Student: The target is a carboxymuconolactone decarboxylase-like domain-containing protein: MPRQTAPRALTSVAPKLVELTDDVLFGDVWERTELSPRDRSLVTVTALAALYRTEQLGFHLELALANGLTKEELGEALTHLAFYAGWPSAMTAVAQLKSIAEEPEGPNS

The starting antibody Fv, numbered sequentially along each of its heavy (HC) and light (LC) chains, is: VH: QVQLVQSGAEVKKPGASVKVSCKASGYTSTGFFINWVRQAPRQGLEWMGMIYYRNDFTRYAQKFKDRVTMTRDTSTSTVYMELSSLRSEDTAVYYCARTEPTNEFYITEYWGQGTLVTVSS VL: DIVMTQTPLSLSVTPGQPASISCRSSESLKFNSYNSRLYWYLHKPGQPPQLLIYLVSNLYSGVPDRFSGSGSGTDFTLKISRVEAEDVGVYYCMQAMNLRSTFGGGTKVEIK

Modelled complex:
């Protein structure tokens, strides 16, 4: 059975939305094989960046890396997107990508 | 229900390697992370790294990055953590823990029972 | 790596009295406008760690409401309104920024 992973506070306001997010979006749509998880992440990141949904973008940039997109591929996608969806949205997304994708330097680097 | 069952206690000599297993069950999605966290005697919890089960993407803590390798075997639903060049200070209980990505954040709610690794000469 | 500093290192509390544990991070844990990636765990002897609070202030399922979390940015607090015998153990804050995690040093809570 699908896991209970959504915040309790959201459940008190919109329990059906939480259920659909867990069971349908992540439990079904993301598991469908017609697109790879990598490709689904690219679609999702692109849509969120284009619509300036910065509150959700960082999480999906993290998931995109986990699903096999590289910092370089995501940077190129956002560069491409600037020409179709707007420069400020793309630059904001690039800044988030930098924070998430680059490894911290150790004391001896 | 989600369960994480770890391999049994190990005794190793300095300079050896240890490979601890963590068998996951009760999941319907492969989109989760397995973290490895250890606790040495009279010490706090220490995160070692994680692996994304779906495709084996890894992130390691800087302290361990040159000595730790995390892998998965989807045919047995098992994740492994291998720590090489063991020292006495690596004596610890090692836990695996499952992290779920959900609704814009991550939550780590399921833990294995722990595996004692003792490094002594 | 983000350093997590907990204070105090230990607390001895009379049953029924409040307790407060502080956690400070070396960098902001703010992930977006609404959330910081700060978590609280309790590690009881002989058991694996258990999740108490996620994203600063959200009680995990089954956790008594005498526990609460607050804070923002780099400063966070766990409060127990009335400490009970079952609350004995070591409390840890943990950050989960940028696909990495770091625990605080722990705060041991004892009765009396």
């Amino acid at each position: 059975m699908p896991r209970q992973t959504a915040p309790r506070a959201l459940t008190s306001v919109a329990p059906k939305l939480v259920e659909l997010t867990d069971d349908v979006l992540f439990g079904d749509v993301w598991e469908r094989t017609e697109l790879s998880p990598r490709d689904r992440s690219l679609v999702t990141v692109t849509a969120l960046a284009a619509l300036y949904r910065t509150e959700q973008l960082g999480f999906h940039l993290e998931l995109a890396l986990a699903n096999g997109l590289t910092k370089e591929e995501l940077g190129e996608a956002l560069t491409h997107l600037a020409f179709y969806a707007g420069w400020p949205s793309a630059m904001t997304a690039v800044a988030q990508l930098k924070s998430i994708a680059e490894e911290p330097e150790g004391p001896n680097s | 229900q989600v369960q994480l069952v770890q391999s049994g206690a190990e005794v190793k000599k300095p300079g050896a390697s240890v490979k601890v297993s963590c068998k996951a069950s009760g999941y319907t999605s492969t989109g989760f992370f397995i973290n490895w966290v250890r606790q040495a005697p009279r010490q706090g919890l220490e995160w070692m790294g994680m692996i994304y089960y779906r495709n084996d993407f890894t992130r390691y803590a800087q302290k361990f990055k040159d000595r730790v390798t995390m892998t998965r075997d989807t045919s047995t639903s098992t994740v492994y953590m291998e720590l090489s060049s063991l020292r006495s200070e690596d004596t610890a209980v090692y836990y695996c823990a499952r992290t779920e990505p959900t609704n814009e954040f991550y939550i780590t709610e399921y833990w294995g029972q722990g595996t004692l690794v003792t490094v002594s000469s | 790596d983000i350093v997590m500093t907990q204070t105090p290192l230990s607390l001895s509390v009379t049953p029924g009295q409040p307790a407060s544990i502080s956690c400070r991070s070396s960098e902001s844990l703010k992930f977006n406008s609404y959330n910081s990636r700060l978590y609280w765990y309790l590690h009881k002897p002989g058991q694996p760690p258990q999740l108490l609070i996620y994203l600063v202030s959200n009680l995990y399922s089954g956790v008594p409401d005498r526990f609460s979390g607050s804070g923002s940015g780099t400063d966070f607090t766990l409060k127990i309104s009335r400490v009970e015998a079952e609350d004995v153990g070591v409390y840890y804050c943990m950050q989960a920024m940028n696909l990495r995690s770091t625990f605080g040093g722990g705060t041991k809570v004892e009765i009396k």

Tutor: Every structure and outcome here is a computed prediction, untested by experiment.

Student: What does HC Thr102→Ser do in the first trial?

Tutor: The threonine rests against target Thr5. Predicted affinity is about unchanged, so the starting design remains the reference. Serine only grazes target Pro7 and Phe59, suggesting that threonine's methyl group matters little here.

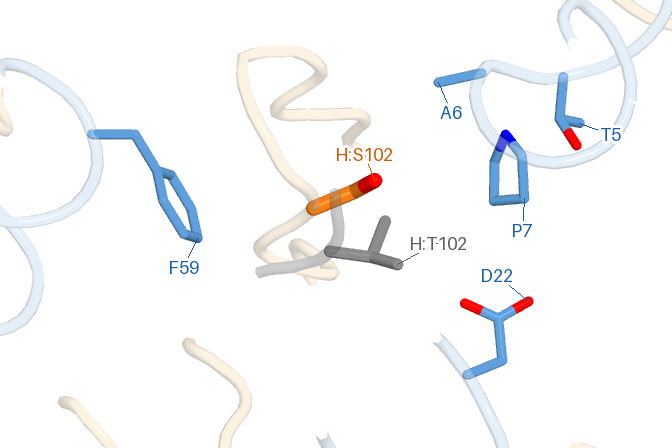
HC Thr102→Ser, with the old side chain gray, the new one orange, and target residues including Thr5, Pro7 and Phe59 blue. Only one of the repeated predictions is pictured each time, with dashes for its possible hydrogen bonds; the text goes by what most predictions agree on, which may be fewer bonds.

Student: What about HC Thr28→Met, Asn55→Ile and Glu100→Trp with LC Arg37→His?

Tutor: HC Thr28 brushes target Arg3, HC Asn55 hydrogen-bonds to target Ala66's backbone, HC Glu100 touches target Thr5, and LC Arg37 forms a salt bridge with target Glu62. Predicted affinity falls sharply. No reliable pose emerges; losing the polar pairings may contribute, but no mutation can be singled out.

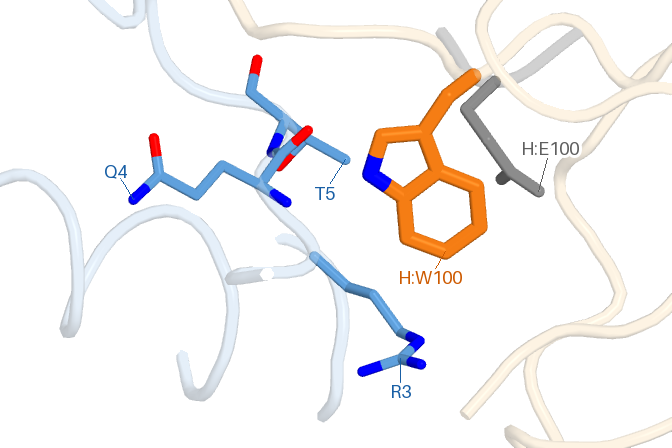
HC Glu100→Trp beside target Arg3, Gln4 and Thr5.

Student: And HC Arg54→Gln and Thr102→Lys with LC Phe31→Ser and Ser33→Gly?

Tutor: HC Arg54 pairs with target Glu31 and touches Pro37, while HC Thr102 meets target Thr5. LC Phe31 covers target Gly58, Phe59 and Glu62, and LC Ser33 hydrogen-bonds to target Glu55. Predicted affinity holds roughly level, and the reference stays. The salt bridge and aromatic packing disappear, perhaps offset by new hydrogen bonds from HC Lys102 to target Gln4's backbone and from LC Asn98's backbone to target Glu62.

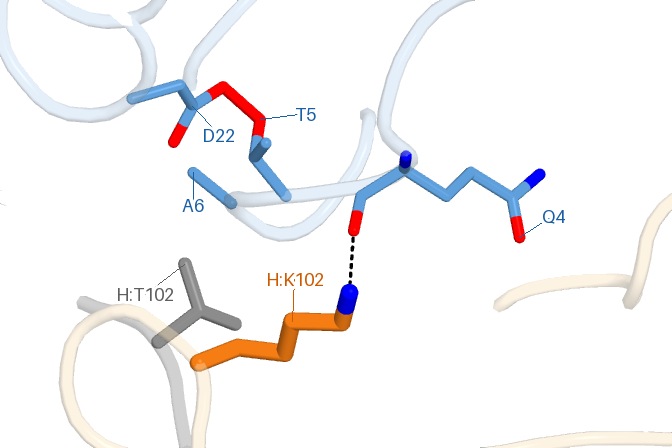
HC Thr102→Lys near target Gln4, Thr5 and Ala6.

Student: How does HC Tyr52→Trp fare?

Tutor: This CDR-H2 tyrosine lies against target Ala66 and Asn67, hydrogen-bonding to the latter. The variant is predicted to bind better and becomes the reference. Tryptophan keeps those contacts and reaches target Leu63, as HC Pro101 now does too. The larger ring probably buries more hydrophobic surface.

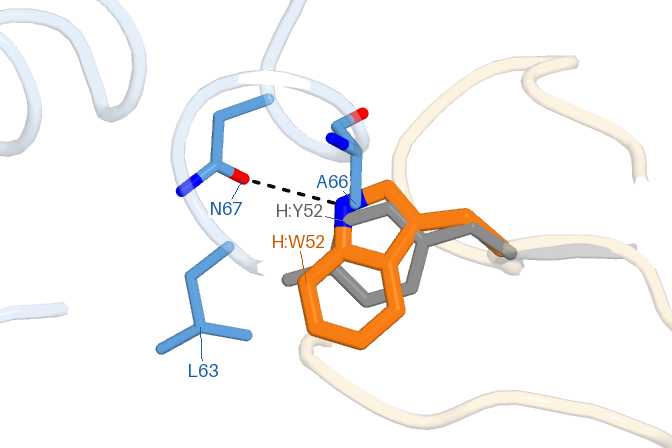
HC Tyr52→Trp with target Leu63, Ala66 and Asn67.

Student: What follows from HC Trp52→Tyr, Pro101→Leu and Asn103→Glu with LC Asn98→His?

Tutor: Besides the tryptophan's contacts, HC Pro101 in CDR-H3 touches target Phe59 and Leu63, HC Asn103 skims target Phe59 and nearby residues, and LC Asn98 meets target Ile100. Predicted affinity rises, and all four mutations enter the reference.

In a shifted pose, HC Leu101 contacts target Leu63, HC Glu103 lies against target Phe59, and LC His98 adds packing and a hydrogen bond to target Ser99's backbone. HC Glu104 also gains a bond to target Arg8's backbone. Together these may outweigh the restored tyrosine reaching only target Ala66.

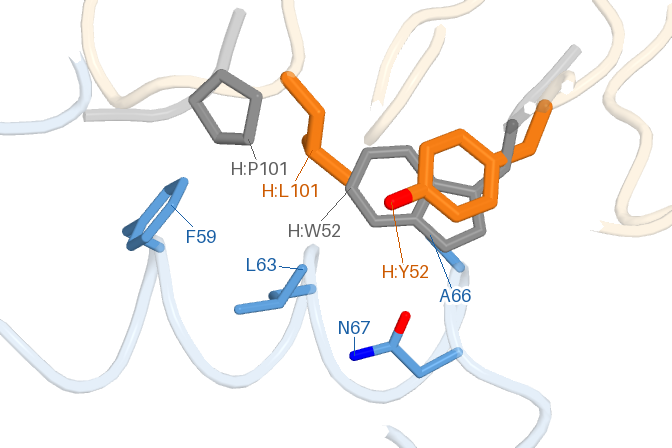
HC Trp52→Tyr and Pro101→Leu among target Phe59, Leu63, Ala66 and Asn67.

Student: What about HC Thr28→Tyr and Glu100→Asp with LC Phe31→Met and Asn32→Tyr?

Tutor: HC Thr28 hydrogen-bonds to target Met1's backbone, and HC Glu100 has no stable partner. LC Phe31 covers target Gly58, Phe59 and Glu62, while LC Asn32 touches target Glu55. This combination is predicted to bind worse. The pose moves, leaving both new LC residues near target Gln96, and HC Glu104 loses target Arg8. Giving up the aromatic patch plausibly contributes.

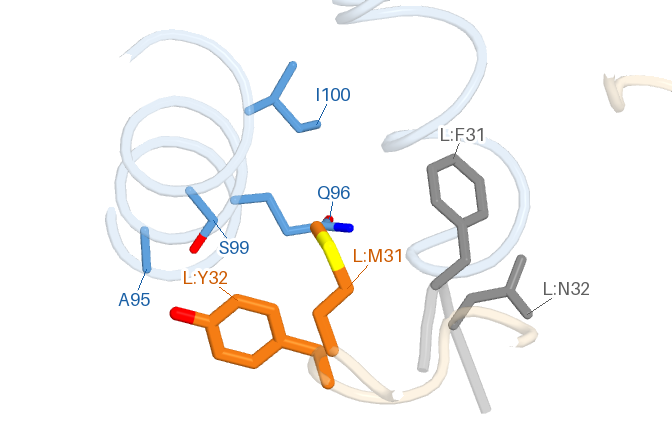
LC Asn32→Tyr and Phe31→Met near target Gln96 and Ser99, with the old binder overlaid on the new pose.

Student: What does HC Thr102→Ser do on this reference?

Tutor: The threonine still sits against target Thr5. Predicted affinity falls, so the mutation is left out. Serine keeps that contact and adds a hydrogen bond to the same residue's backbone, so the contacts don't explain the loss.

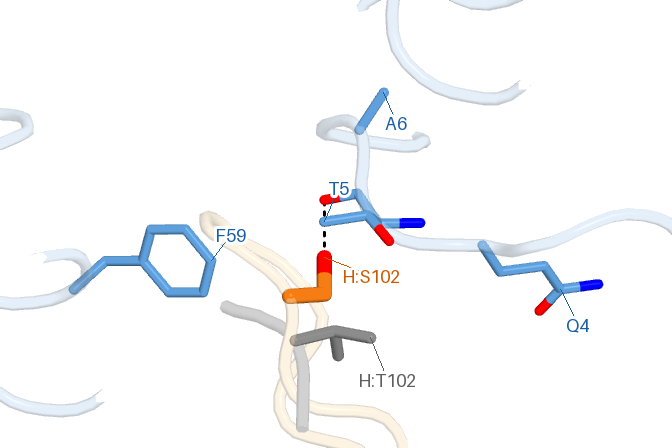
HC Thr102→Ser beside target Gln4, Thr5 and Ala6.

Student: And HC Glu100→Leu?

Tutor: This CDR-H3 glutamate has no persistent target contact. The variant is predicted to bind worse. Leucine finds no partner either, but the pose shifts, hinting that glutamate helps position the loop.

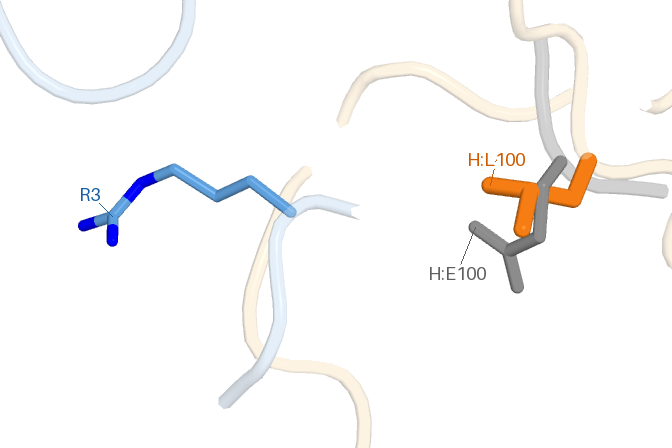
HC Glu100→Leu near target Arg3.

Student: What happens with LC Leu59→Arg?

Tutor: The leucine, in CDR-L2, makes no lasting contact with the target. Predicted affinity hardly moves, and the reference stands. Arginine makes none either, so its charge probably sits too far away to matter.

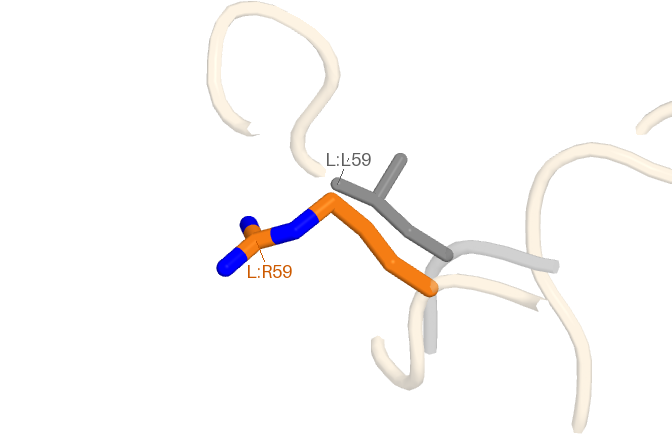
LC Leu59→Arg, with no target residue close enough to draw.

Student: How about HC Gly31→Asp with HC Thr102→Ser?

Tutor: The CDR-H1 glycine has no regular partner, and the threonine touches target Thr5. Predicted affinity rises, making this the reference. HC Asp31 forms a salt bridge with target Arg3, despite lying near negatively charged target Glu31, and the serine again bonds to target Thr5's backbone. HC Val2, Gly26 and Glu100 now engage target Met1.

Serine alone lowers predicted affinity on the same background, so the gain points to aspartate, which may anchor the target's N-terminal segment.

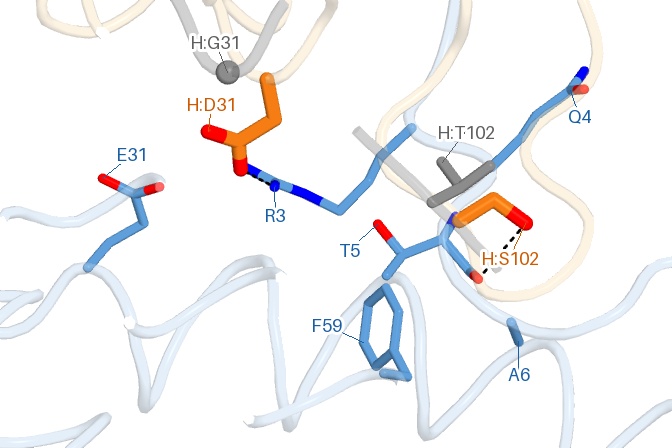
HC Gly31→Asp and Thr102→Ser with target Arg3, Thr5 and Glu31.

Student: What of HC Phe32→Tyr with HC Glu100→Leu?

Tutor: The phenylalanine lacks a consistent target contact, while the glutamate now rests on target Met1. Predicted affinity falls steeply. Tyrosine gains no partner, leucine only brushes target Gln4, and HC Leu101's backbone loses its hydrogen bond to target Thr5. The hold on the N-terminal segment seems to loosen.

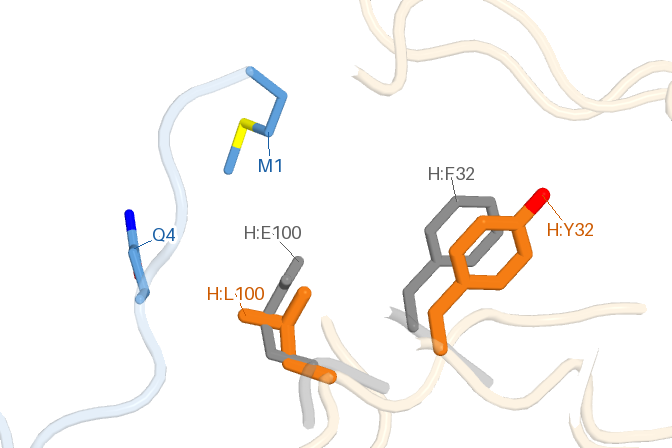
HC Glu100→Leu and Phe32→Tyr near target Met1 and Gln4.

Student: And HC Gly26→Ser, Arg59→Ala and Leu101→Lys with LC Arg100→Phe?

Tutor: HC Gly26 bonds backbone to backbone with target Met1, and HC Arg59 grazes target Leu65, Ile100 and Ala101. HC Leu101 contacts target Thr5, Phe59 and Leu63, and LC Arg100 forms a salt bridge with target Glu103. The design is predicted to bind far worse. It cannot be placed reliably; putting a charge against hydrophobic residues and removing the salt bridge are both possible causes.

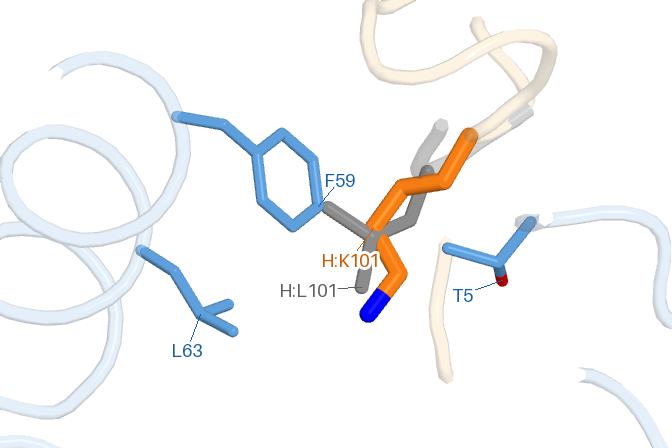
HC Leu101→Lys with target Thr5, Phe59 and Leu63.

Student: What comes of HC Arg54→Tyr, Phe57→Ser and Glu104→Asp with LC Arg37→Tyr?

Tutor: HC Arg54 and LC Arg37 pair with target Glu31 and Glu62, respectively. HC Phe57 covers target Leu65 and Ala66, and HC Glu104 hydrogen-bonds to the target backbone at Arg8 and Ala9. There is a large fall in predicted affinity. Without a trustworthy pose, the reason is conjecture: the charge pairs and aromatic packing go, and aspartate may be too short to reach.

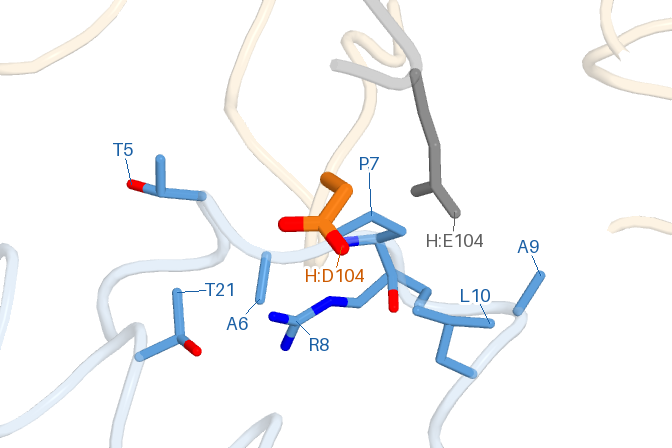
HC Glu104→Asp near target Pro7, Arg8 and Ala9, with the variant overlaid on the earlier design's pose.

Student: What does HC Glu100→Leu do alone on this reference?

Tutor: The glutamate lies against target Met1. Predicted affinity falls sharply. Leucine scarcely reaches target Gln4, HC Val2 and Gly26 release target Met1, and HC Leu101 loses its bond to target Thr5. This mutation therefore suffices for a large loss without HC Phe32→Tyr, probably by unsettling its neighbors.

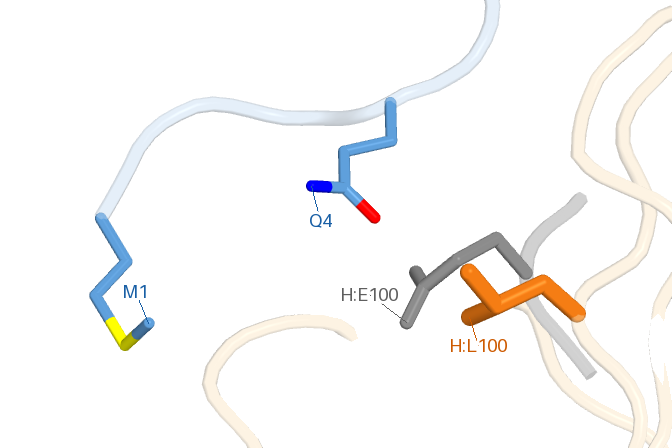
HC Glu100→Leu beside target Met1 and Gln4.

Student: And HC Asn55→Ser together with HC Glu100→Leu?

Tutor: The asparagine hydrogen-bonds to target Ala66's backbone, and the glutamate touches target Met1. The pair is predicted to bind worse, so the reference stays. Serine preserves the bond, leucine settles against target Gln4, and HC Thr28 packs against target Met1, but the same neighboring contacts vanish. Serine appears to soften leucine's cost, though its own contact doesn't show why.

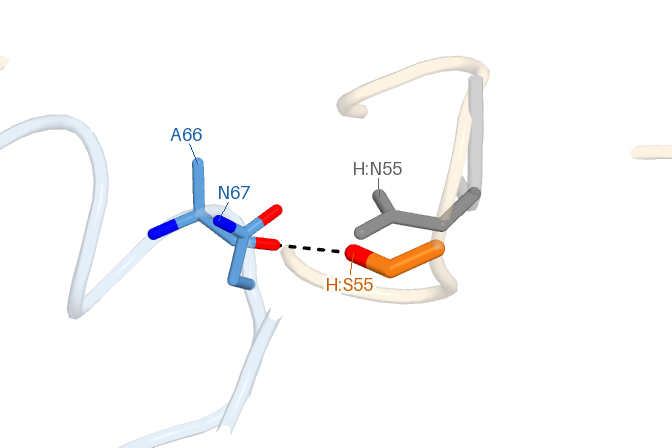
HC Asn55→Ser with target Ala66 and Asn67.

Student: Which design comes out best overall?

Tutor: The one carrying HC Gly31→Asp, Pro101→Leu, Thr102→Ser and Asn103→Glu with LC Asn98→His, which is predicted to bind far better than the start: VH: QVQLVQSGAEVKKPGASVKVSCKASGYTSTDFFINWVRQAPRQGLEWMGMIYYRNDFTRYAQKFKDRVTMTRDTSTSTVYMELSSLRSEDTAVYYCARTELSEEFYITEYWGQGTLVTVSS VL: DIVMTQTPLSLSVTPGQPASISCRSSESLKFNSYNSRLYWYLHKPGQPPQLLIYLVSNLYSGVPDRFSGSGSGTDFTLKISRVEAEDVGVYYCMQAMHLRSTFGGGTKVEIK

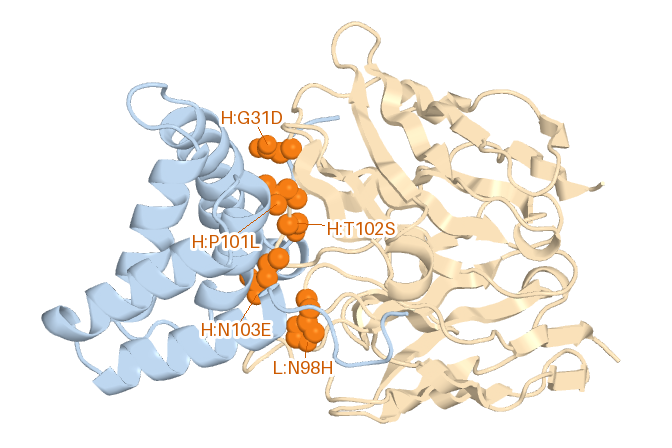
The whole final complex, with the target pale blue, the binder pale orange, and side chains that differ from the start as orange spheres.

Student: What does this target want from a binder?

Tutor: The predictions favor holding its N-terminal segment, with aspartate at HC 31 for target Arg3 and glutamates at HC 100 and 104. They favor hydrophobic side chains at HC 101, HC 57 and LC 31 against the target helix spanning Gly58 to Ala66. HC 52 suits an aromatic ring; tryptophan helps on the starting design but is untested on the final one.

Around that core, the favored design keeps arginines at HC 54, LC 37 and LC 100 facing target glutamates, plus hydrogen-bonding groups at HC 55 and LC 98, though this evidence comes from combined mutations. The predictions argue most clearly against leucine at HC 100, and more tentatively against a charge at HC 101 or removing several salt bridges together.